# Mutating an antibody against an arginyl tRNA synthetase domain

The target, an arginyl tRNA synthetase N-terminal domain-containing protein from Rhizobium: MSVKSAALAALASAYKLNGLEAAPSVVRSTKPEFGDLQCNDMMPLAKAAGKTARELAASVATAAHHDVFEDVSVAGPGFLNFRLSNETIAQRRQLCWEIPR

The starting antibody Fv: VH: EVKLVESGPELKKPGETVKISCKASGFTSTDGMINWVKQAPGKGLKWMGWIDLDTGKPTYADDFKGRFAFSLETSASTAYLQINNLKNEDTATYFCARNEYYTDNFEYWGQGTTLTVSS VL: DIVMTQAPATLSVTPGDRVSLSCRASQSIGRQLYWYQQKSHESPRLLLKYASTRLSGIPSRFSGSGSGSDFTLTINSVEPEDVGMYYCQNAFSLPLTFGGGTKLEIK

This is the structural model for those sequences.
Amino acid sequence: MSVKSAALAALASAYKLNGLEAAPSVVRSTKPEFGDLQCNDMMPLAKAAGKTARELAASVATAAHHDVFEDVSVAGPGFLNFRLSNETIAQRRQLCWEIPR
Amino acid sequence: EVKLVESGPELKKPGETVKISCKASGFTSTDGMINWVKQAPGKGLKWMGWIDLDTGKPTYADDFKGRFAFSLETSASTAYLQINNLKNEDTATYFCARNEYYTDNFEYWGQGTTLTVSS
Amino acid sequence: DIVMTQAPATLSVTPGDRVSLSCRASQSIGRQLYWYQQKSHESPRLLLKYASTRLSGIPSRFSGSGSGSDFTLTINSVEPEDVGMYYCQNAFSLPLTFGGGTKLEIK
């Protein structure tokens, strides 16, 4: 399972628990200090959810779990940041390193 | 160089208004927040709220809803904290601090503006 | 509001001591806990982000641990320039709350 697919699966599960009927999306973070992947869905979904984007993001982050990620955190107006676990980083480096040239 | 420079010390009387500035330089985007943090003499840090640098929307902590207003002058890269109807308990150092949208760590701080409110 | 409780309020030490500063959140904040140092008459300085990640330029004697609601800042060998206040901060939910601080001083 790709890192992106793992994030989408965690978000889909968390969206369901929070009564959200949207397809989740993620993008790669622009800088490493912001994490590895980012979800920007909370701002457009907040009105329908009856919450601020930051409140919705906190609820989704609490429910969004996957072993690929060390952390799912909330920032700014309601961004979700995903950070790969060290184990996942090591596994992907080993796979990339061992791929024939 | 990235930095935040605040306006100088203020001496005020109760009932007056003060406007503290925080000028930002060296930042490459508006994807972030300017935060205001109060520190009363001998006391800890208290987050007052932030203003979104892209939208201009302020968010206030509950204790700072009312007499406090955050604003931006984007052409001057400057954020403002205005405190109306000053009270003695407003005596404090006021810091501005910036975070990026994608993290809430306050990596960049102004030098602080000391406000003294006394009769 | 998430209440951040720091202990001890004051820590009097001898240079070279290993010290630990406690920070407890009133509810889980995951790893969204930041540590700041504030020296006398200065602005706060960010030391650690995400409970344990040192910022560039922060000496290796500073380390952090914990997740959820219990966090620790450890200074492995205190130096005289470490005198000051240390604050932890909740960054999970608004308002972004600080602990009351721990004063580190030299005997």

The site spans target strands, neighboring helices and the loop carrying G76 and P77. Heavy-chain CDR-H3 lies against that loop and reaches target F34, R54, F79 and N81. The light chain meets target S73, V74, R54 and A58, along with E70 and R83.

All structures and binding outcomes here come from computation, not experiment. Numbering is sequential along each chain, and each candidate is compared with the parent sequence, the best design so far.

## 1. Heavy-chain E100Y with light-chain R31P and Y50W

How do these mutations fare together?

The candidate scores below the parent sequence. Originally, heavy-chain E100 touches target F34, light-chain R31 forms a salt bridge with target E70, and light-chain Y50 hydrogen-bonds to target R83. Losing the arginine's charge or the tyrosine's hydroxyl could hurt, but the mutant cannot be placed reliably, and no mutation can be singled out.

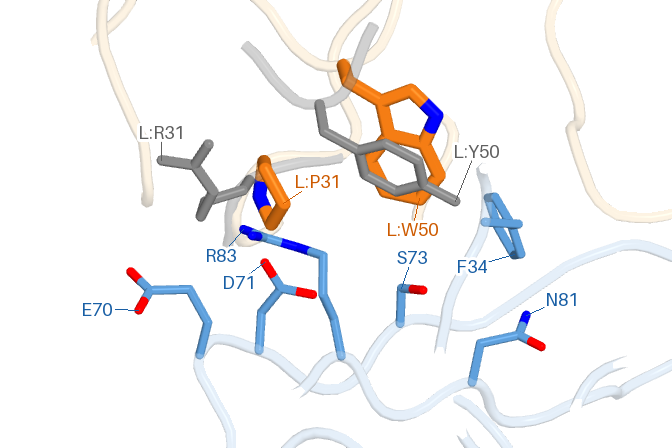
Light-chain Y50W and R31P near target E70, S73 and R83, with old side chains gray, new ones orange and target residues blue. Each close-up shows one of several predicted models, with close polar atoms joined by dashes; the text goes by what most predictions agree on, which may be fewer bonds.

## 2. Light-chain Q32D

What happens when this amide becomes a shorter acid?

Predicted affinity decreases. Light-chain Q32 rests against target S73 and V74 and hydrogen-bonds to the V74 backbone. The new pose is uncertain, but aspartate has less reach and no amide hydrogen to donate, so it may fail to engage the strand.

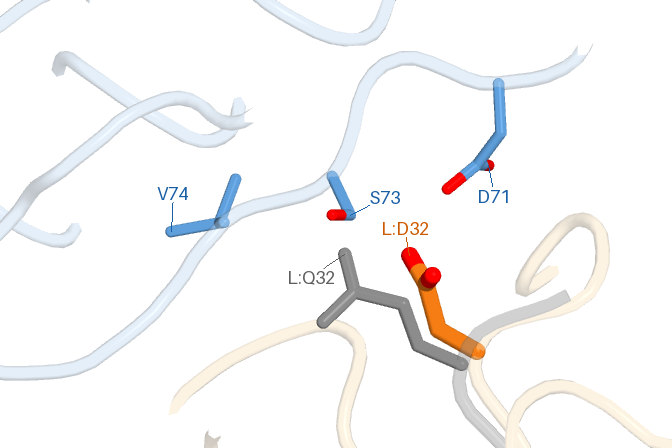
Light-chain Q32D, laid onto the parent pose, near target D71, S73 and V74.

## 3. Heavy-chain Y102L with light-chain F92E

What comes of exchanging these rings for leucine and glutamate?

The pair is computed to be unfavorable. Heavy-chain Y102 contacts target F34, Q38 and F79, while light-chain F92 covers target A58 and V74. Either mutation could weaken packing, though there is no dependable model of the new contacts.

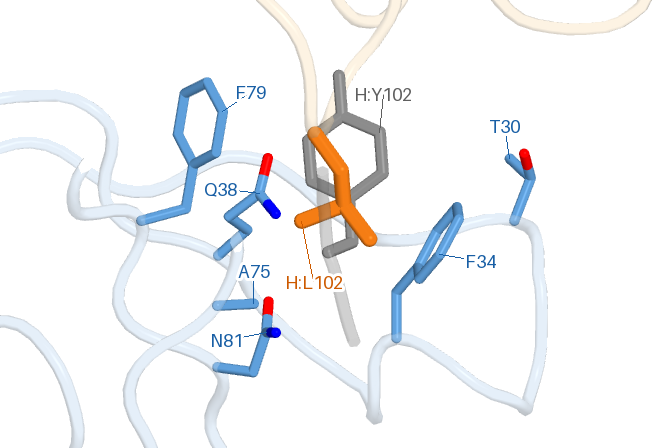
Heavy-chain Y102L beside target F34, Q38, F79 and N81.

## 4. Light-chain A91G

Does removing this methyl group matter?

The candidate scores about the same, and the parent sequence stays. Light-chain A91 hydrogen-bonds to target R54 through its backbone, as does the glycine, suggesting that the methyl contributes little.

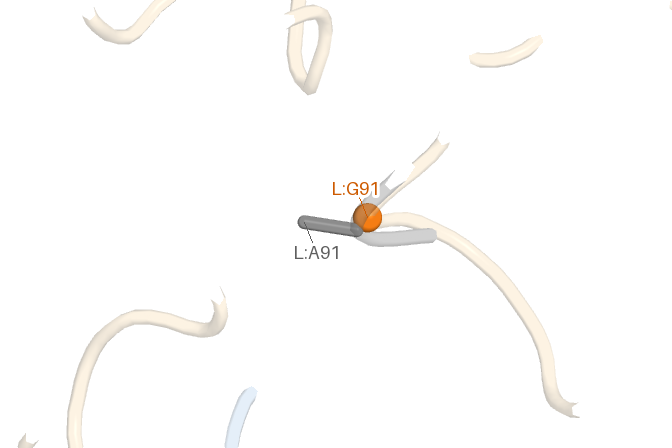
Light-chain A91G, with no target residue close enough to draw.

## 5. Heavy-chain Y102S with light-chain Q32I

How does a small polar residue in CDR-H3 combine with a branched hydrophobic one in CDR-L1?

The result is a poorer predicted binder. Serine lacks the ring that meets target F34, Q38 and F79, and isoleucine cannot reproduce glutamine's hydrogen bond to target V74. Both are plausible costs, but the mutant's placement is unresolved.

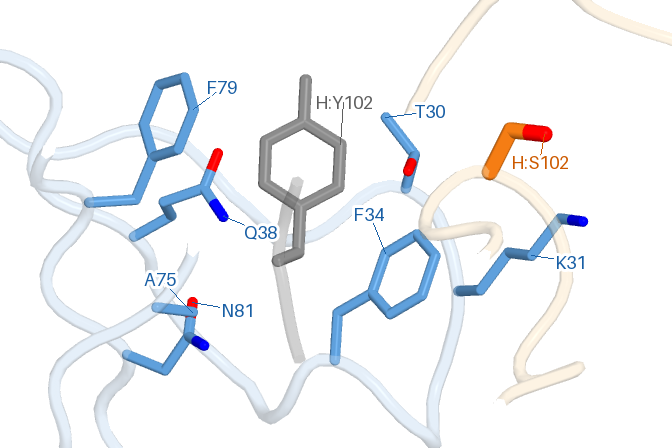
Heavy-chain Y102S, laid onto the parent pose, near target F34, Q38 and F79.

## 6. Heavy-chain Y101W

What does a larger aromatic side chain do here?

It is predicted to impair binding. Heavy-chain Y101 sits against target P77 and F79 and makes a backbone-to-backbone hydrogen bond with target G76. No trustworthy pose emerges for tryptophan, whose bulk may be hard to fit while the backbones stay paired.

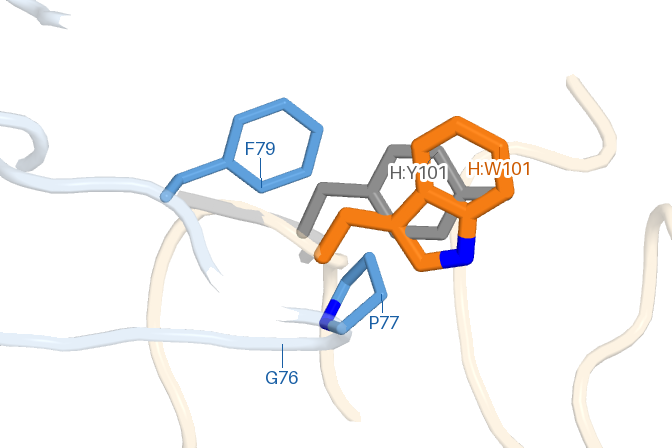
Heavy-chain Y101W beside target G76, P77 and F79.

## 7. Light-chain F92E

How does this mutation from candidate 3 behave alone?

It scores below the parent sequence. Light-chain F92 touches target A58 and V74, and its backbone hydrogen-bonds to target R54. An acid near arginine might seem attractive, but the ring's own partners are nonpolar. Glutamate probably suits them poorly, although its contacts cannot be assigned.

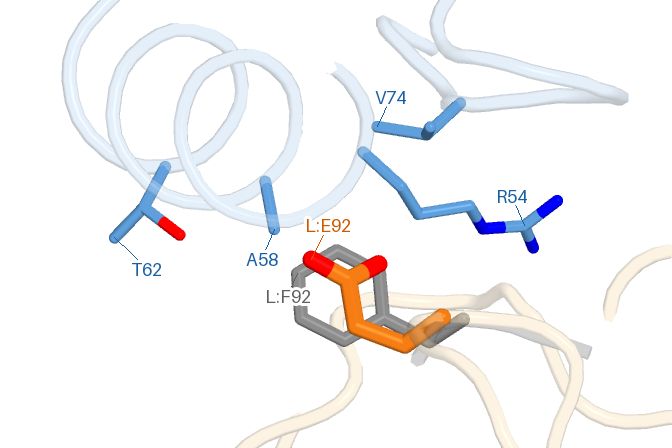
Light-chain F92E near target R54, A58, T62 and V74.

## 8. Heavy-chain Y102P with light-chain Y50N and F92I

What follows from replacing these aromatic residues at once?

Predicted affinity falls. The parent's rings contact target F34, Q38 and F79 on the heavy-chain side, and target R83, A58 and V74 on the light-chain side. Proline might also distort the backbone that bonds to target N81. With the new geometry in doubt, these effects cannot be separated.

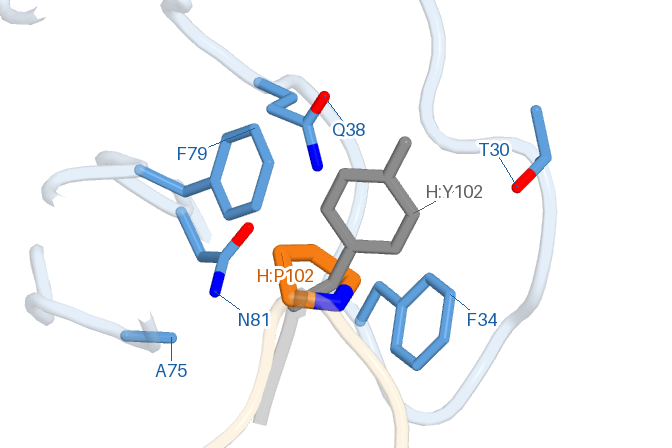
Heavy-chain Y102P near target F34, Q38, F79 and N81.

## 9. Light-chain Q32M

Can methionine stand in for glutamine?

The swap is computed to be unfavorable. Methionine has similar reach but lacks the amide that bonds to the target V74 backbone. Neither this mutant nor Q32D yields a reliable complex, yet together they suggest that both length and hydrogen bonding matter.

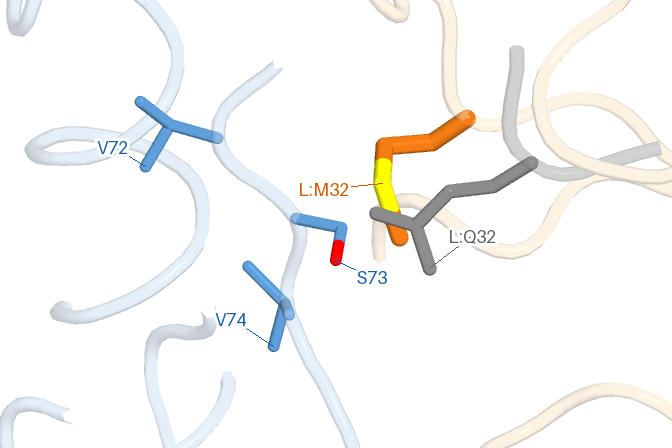
Light-chain Q32M alongside target V72, S73 and V74.

## 10. Heavy-chain Y102G with light-chain A91L

What if one side chain disappears while another grows?

This candidate is a poorer predicted binder. Glycine removes the ring facing target F34 and F79, and leucine adds bulk where the light-chain backbone meets target R54. Lost packing or crowding could be responsible, but the model is too uncertain to say.

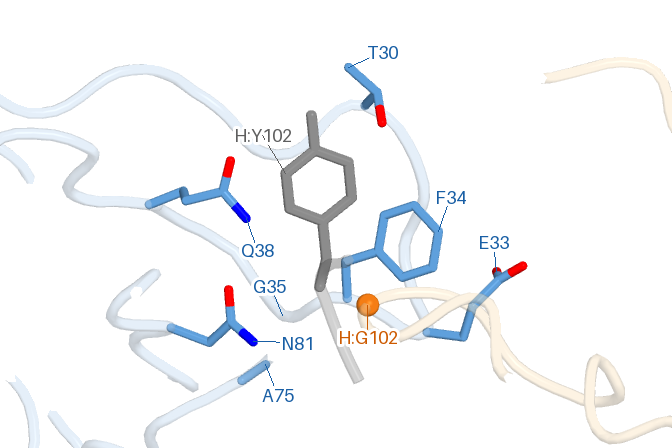
Heavy-chain Y102G, laid onto the parent pose, near target F34, Q38 and N81.

## 11. Heavy-chain Y102R

How does arginine compare with tyrosine here?

Predicted affinity increases, and this candidate becomes the parent sequence. Heavy-chain R102 keeps the contacts with target F34, Q38 and F79 and the backbone hydrogen bond to target N81, while adding hydrogen bonds to target Q38 and N40. Its long stem and flat guanidinium group apparently replace the ring's packing while offering donors to polar neighbors.

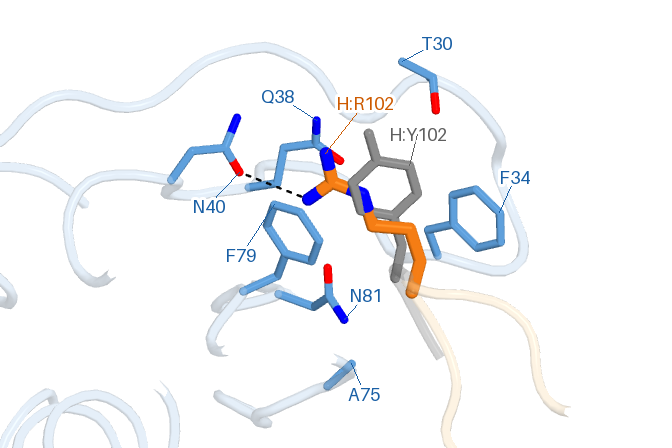
Heavy-chain Y102R among target F34, Q38, N40, F79 and N81.

## 12. Light-chain I29V and G30F

What is the effect of trimming one CDR-L1 residue and enlarging the next?

The pair is predicted to improve binding, and both mutations carry forward. Neither original residue contacts the target consistently, nor does the new valine. Light-chain F30, however, reaches target T62 and H65, while light-chain Q32 loses its packing against target V74. The added aromatic contact is the likelier source of the gain, but G30F is not tested alone.

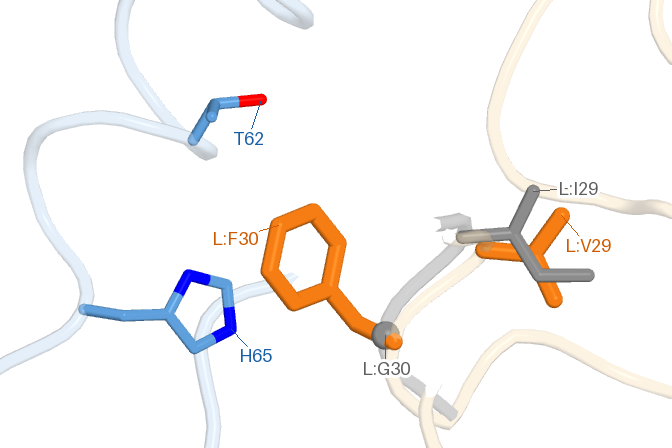
Light-chain G30F and I29V with target T62 and H65.

## 13. Heavy-chain D104G with light-chain Y50R

What happens when CDR-H3 gives up an acid and CDR-L2 acquires a base?

The candidate scores far below the parent sequence. Heavy-chain D104 forms a salt bridge with target R54, touches A75 and hydrogen-bonds to the G76 backbone. In this parent, light-chain Y50 touches and hydrogen-bonds to target S73. Removing the aspartate's network could be costly, but the paired mutations and lack of a credible pose leave the cause open.

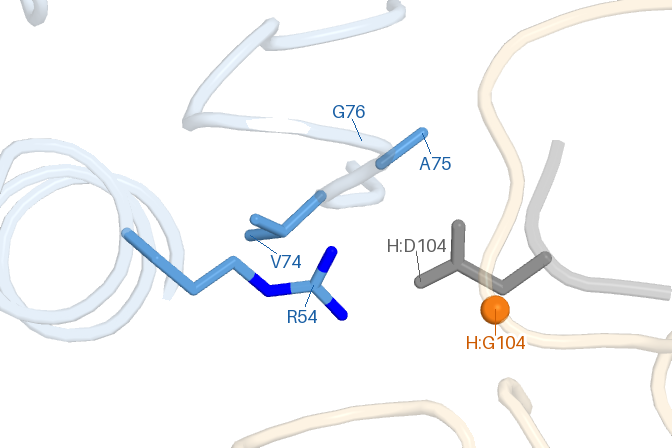
Heavy-chain D104G, laid onto the parent pose, near target R54, A75 and G76.

## 14. Heavy-chain R102N with light-chain L94I

How does a shorter polar residue fare alongside a leucine isomer?

Predicted affinity decreases. Heavy-chain N102 still touches target F34 and F79 and hydrogen-bonds to Q38, but the bonds to target N40 and N81 disappear. Light-chain I94 keeps the contact with target R54 and adds E55, while light-chain R31 and Q32 gain packing against target D71 and V74, respectively. These additions seem not to offset the loss of arginine, though isoleucine may carry its own cost.

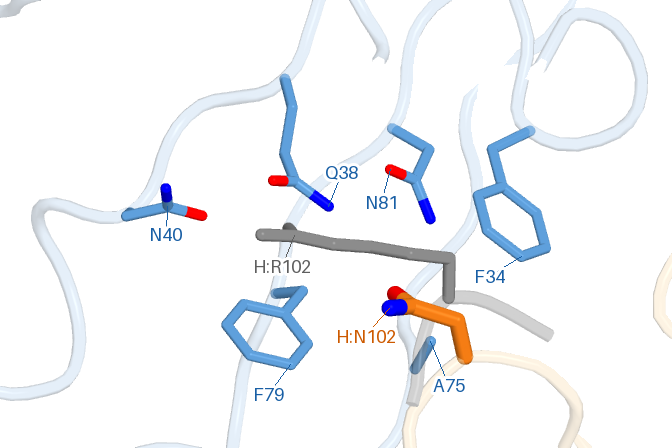
Heavy-chain R102N near target F34, Q38, N40 and F79.

## 15. Heavy-chain R102S

What does serine do here on its own?

It is predicted to impair binding. Of arginine's target partners, only F34 remains, with Q38, N40, F79 and N81 all lost. Heavy-chain T103 also loses touch with target F34, although light-chain Q32 regains packing against target V74. Serine appears too short to span this patch.

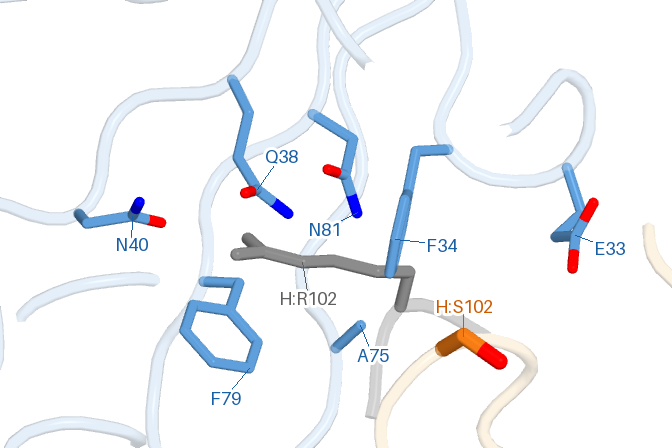
Heavy-chain R102S near target F34, Q38, N40 and N81.

## 16. Heavy-chain Y101F and F106L with light-chain L96F

How do these exchanges in the CDR3 loops turn out?

They give a better predicted binder, which becomes the parent sequence. Heavy-chain F101 preserves the backbone bond to target G76 and the contacts with P77 and F79, so the hydroxyl looks dispensable. Heavy-chain position 106 has no persistent target contact before or after. Light-chain F96 settles against target R54, which leucine only grazes, and light-chain Q32 recovers its packing with target V74. Fuller packing may explain the gain, but no mutation is isolated.

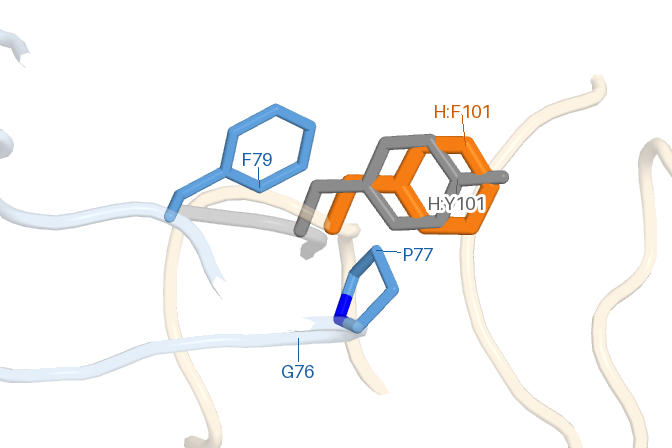
Heavy-chain Y101F beside target G76, P77 and F79.

## 17. Heavy-chain W50Q and R102Y with light-chain Q32N

What results when tyrosine returns alongside two smaller side chains?

Predicted affinity drops sharply, and the parent sequence stays. Heavy-chain W50 touches target G76, heavy-chain R102 hydrogen-bonds to target N40, and light-chain Q32 bonds to the target V74 backbone. Each mutation threatens one of these interactions, and candidate 11 suggests that the reversion contributes. Without a reliable structure or separate tests, the loss cannot be apportioned.

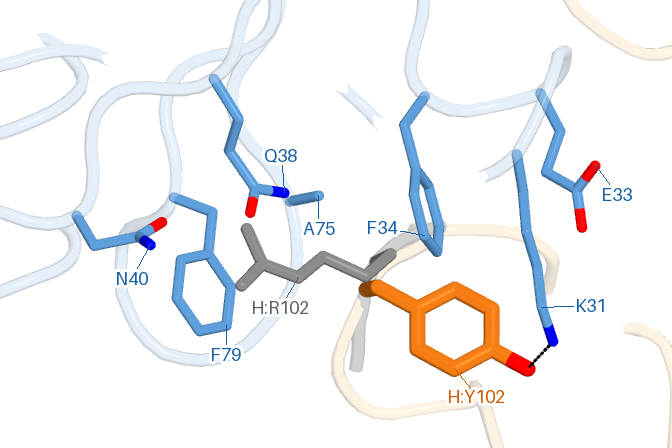
Heavy-chain R102Y near target F34, Q38, N40 and F79.

## What this target wants from a binder

Candidate 16 is the best design, combining heavy-chain Y101F, Y102R and F106L with light-chain I29V, G30F and L96F. It scores far above the start, and its interface is predicted with moderate confidence.

Its sequence: VH: EVKLVESGPELKKPGETVKISCKASGFTSTDGMINWVKQAPGKGLKWMGWIDLDTGKPTYADDFKGRFAFSLETSASTAYLQINNLKNEDTATYFCARNEFRTDNLEYWGQGTTLTVSS VL: DIVMTQAPATLSVTPGDRVSLSCRASQSVFRQLYWYQQKSHESPRLLLKYASTRLSGIPSRFSGSGSGSDFTLTINSVEPEDVGMYYCQNAFSLPFTFGGGTKLEIK

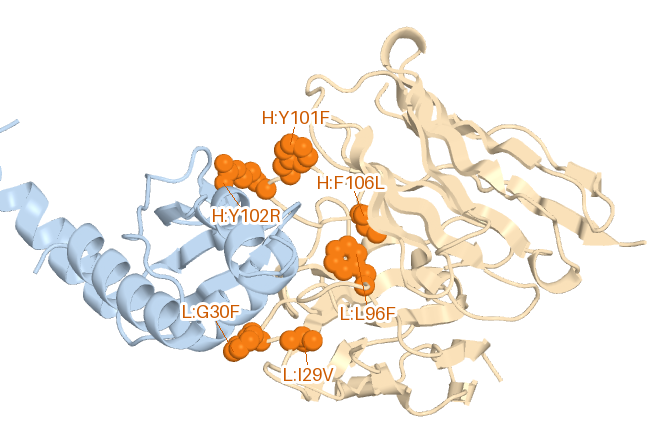
The final complex, with the target pale blue, the binder pale orange and side chains that differ from the start as orange spheres.

On the heavy chain, the predictions favor arginine at 102, long enough to lie against target F34 and F79 while bonding to N40. They favor phenylalanine or tyrosine at 101, beside target P77 and F79. The best design also retains D104 opposite target R54 and W50 against target G76, although both are altered only in combinations.

On the light chain, the predictions favor glutamine at 32 for the target V74 backbone and phenylalanine at 92 for the nonpolar patch of target A58, A61 and V74. Phenylalanines at 30, facing target T62 and H65, and at 96, facing target R54, have support from grouped mutations. Position 91 works through its backbone and accepts alanine or glycine.

The predictions argue against tryptophan at heavy-chain 101, short side chains at heavy-chain 102, aspartate or methionine at light-chain 32, and glutamate at light-chain 92. Overall, they favor keeping the hydrogen bonds to the target backbone and the network around target R54, then adding packing around them.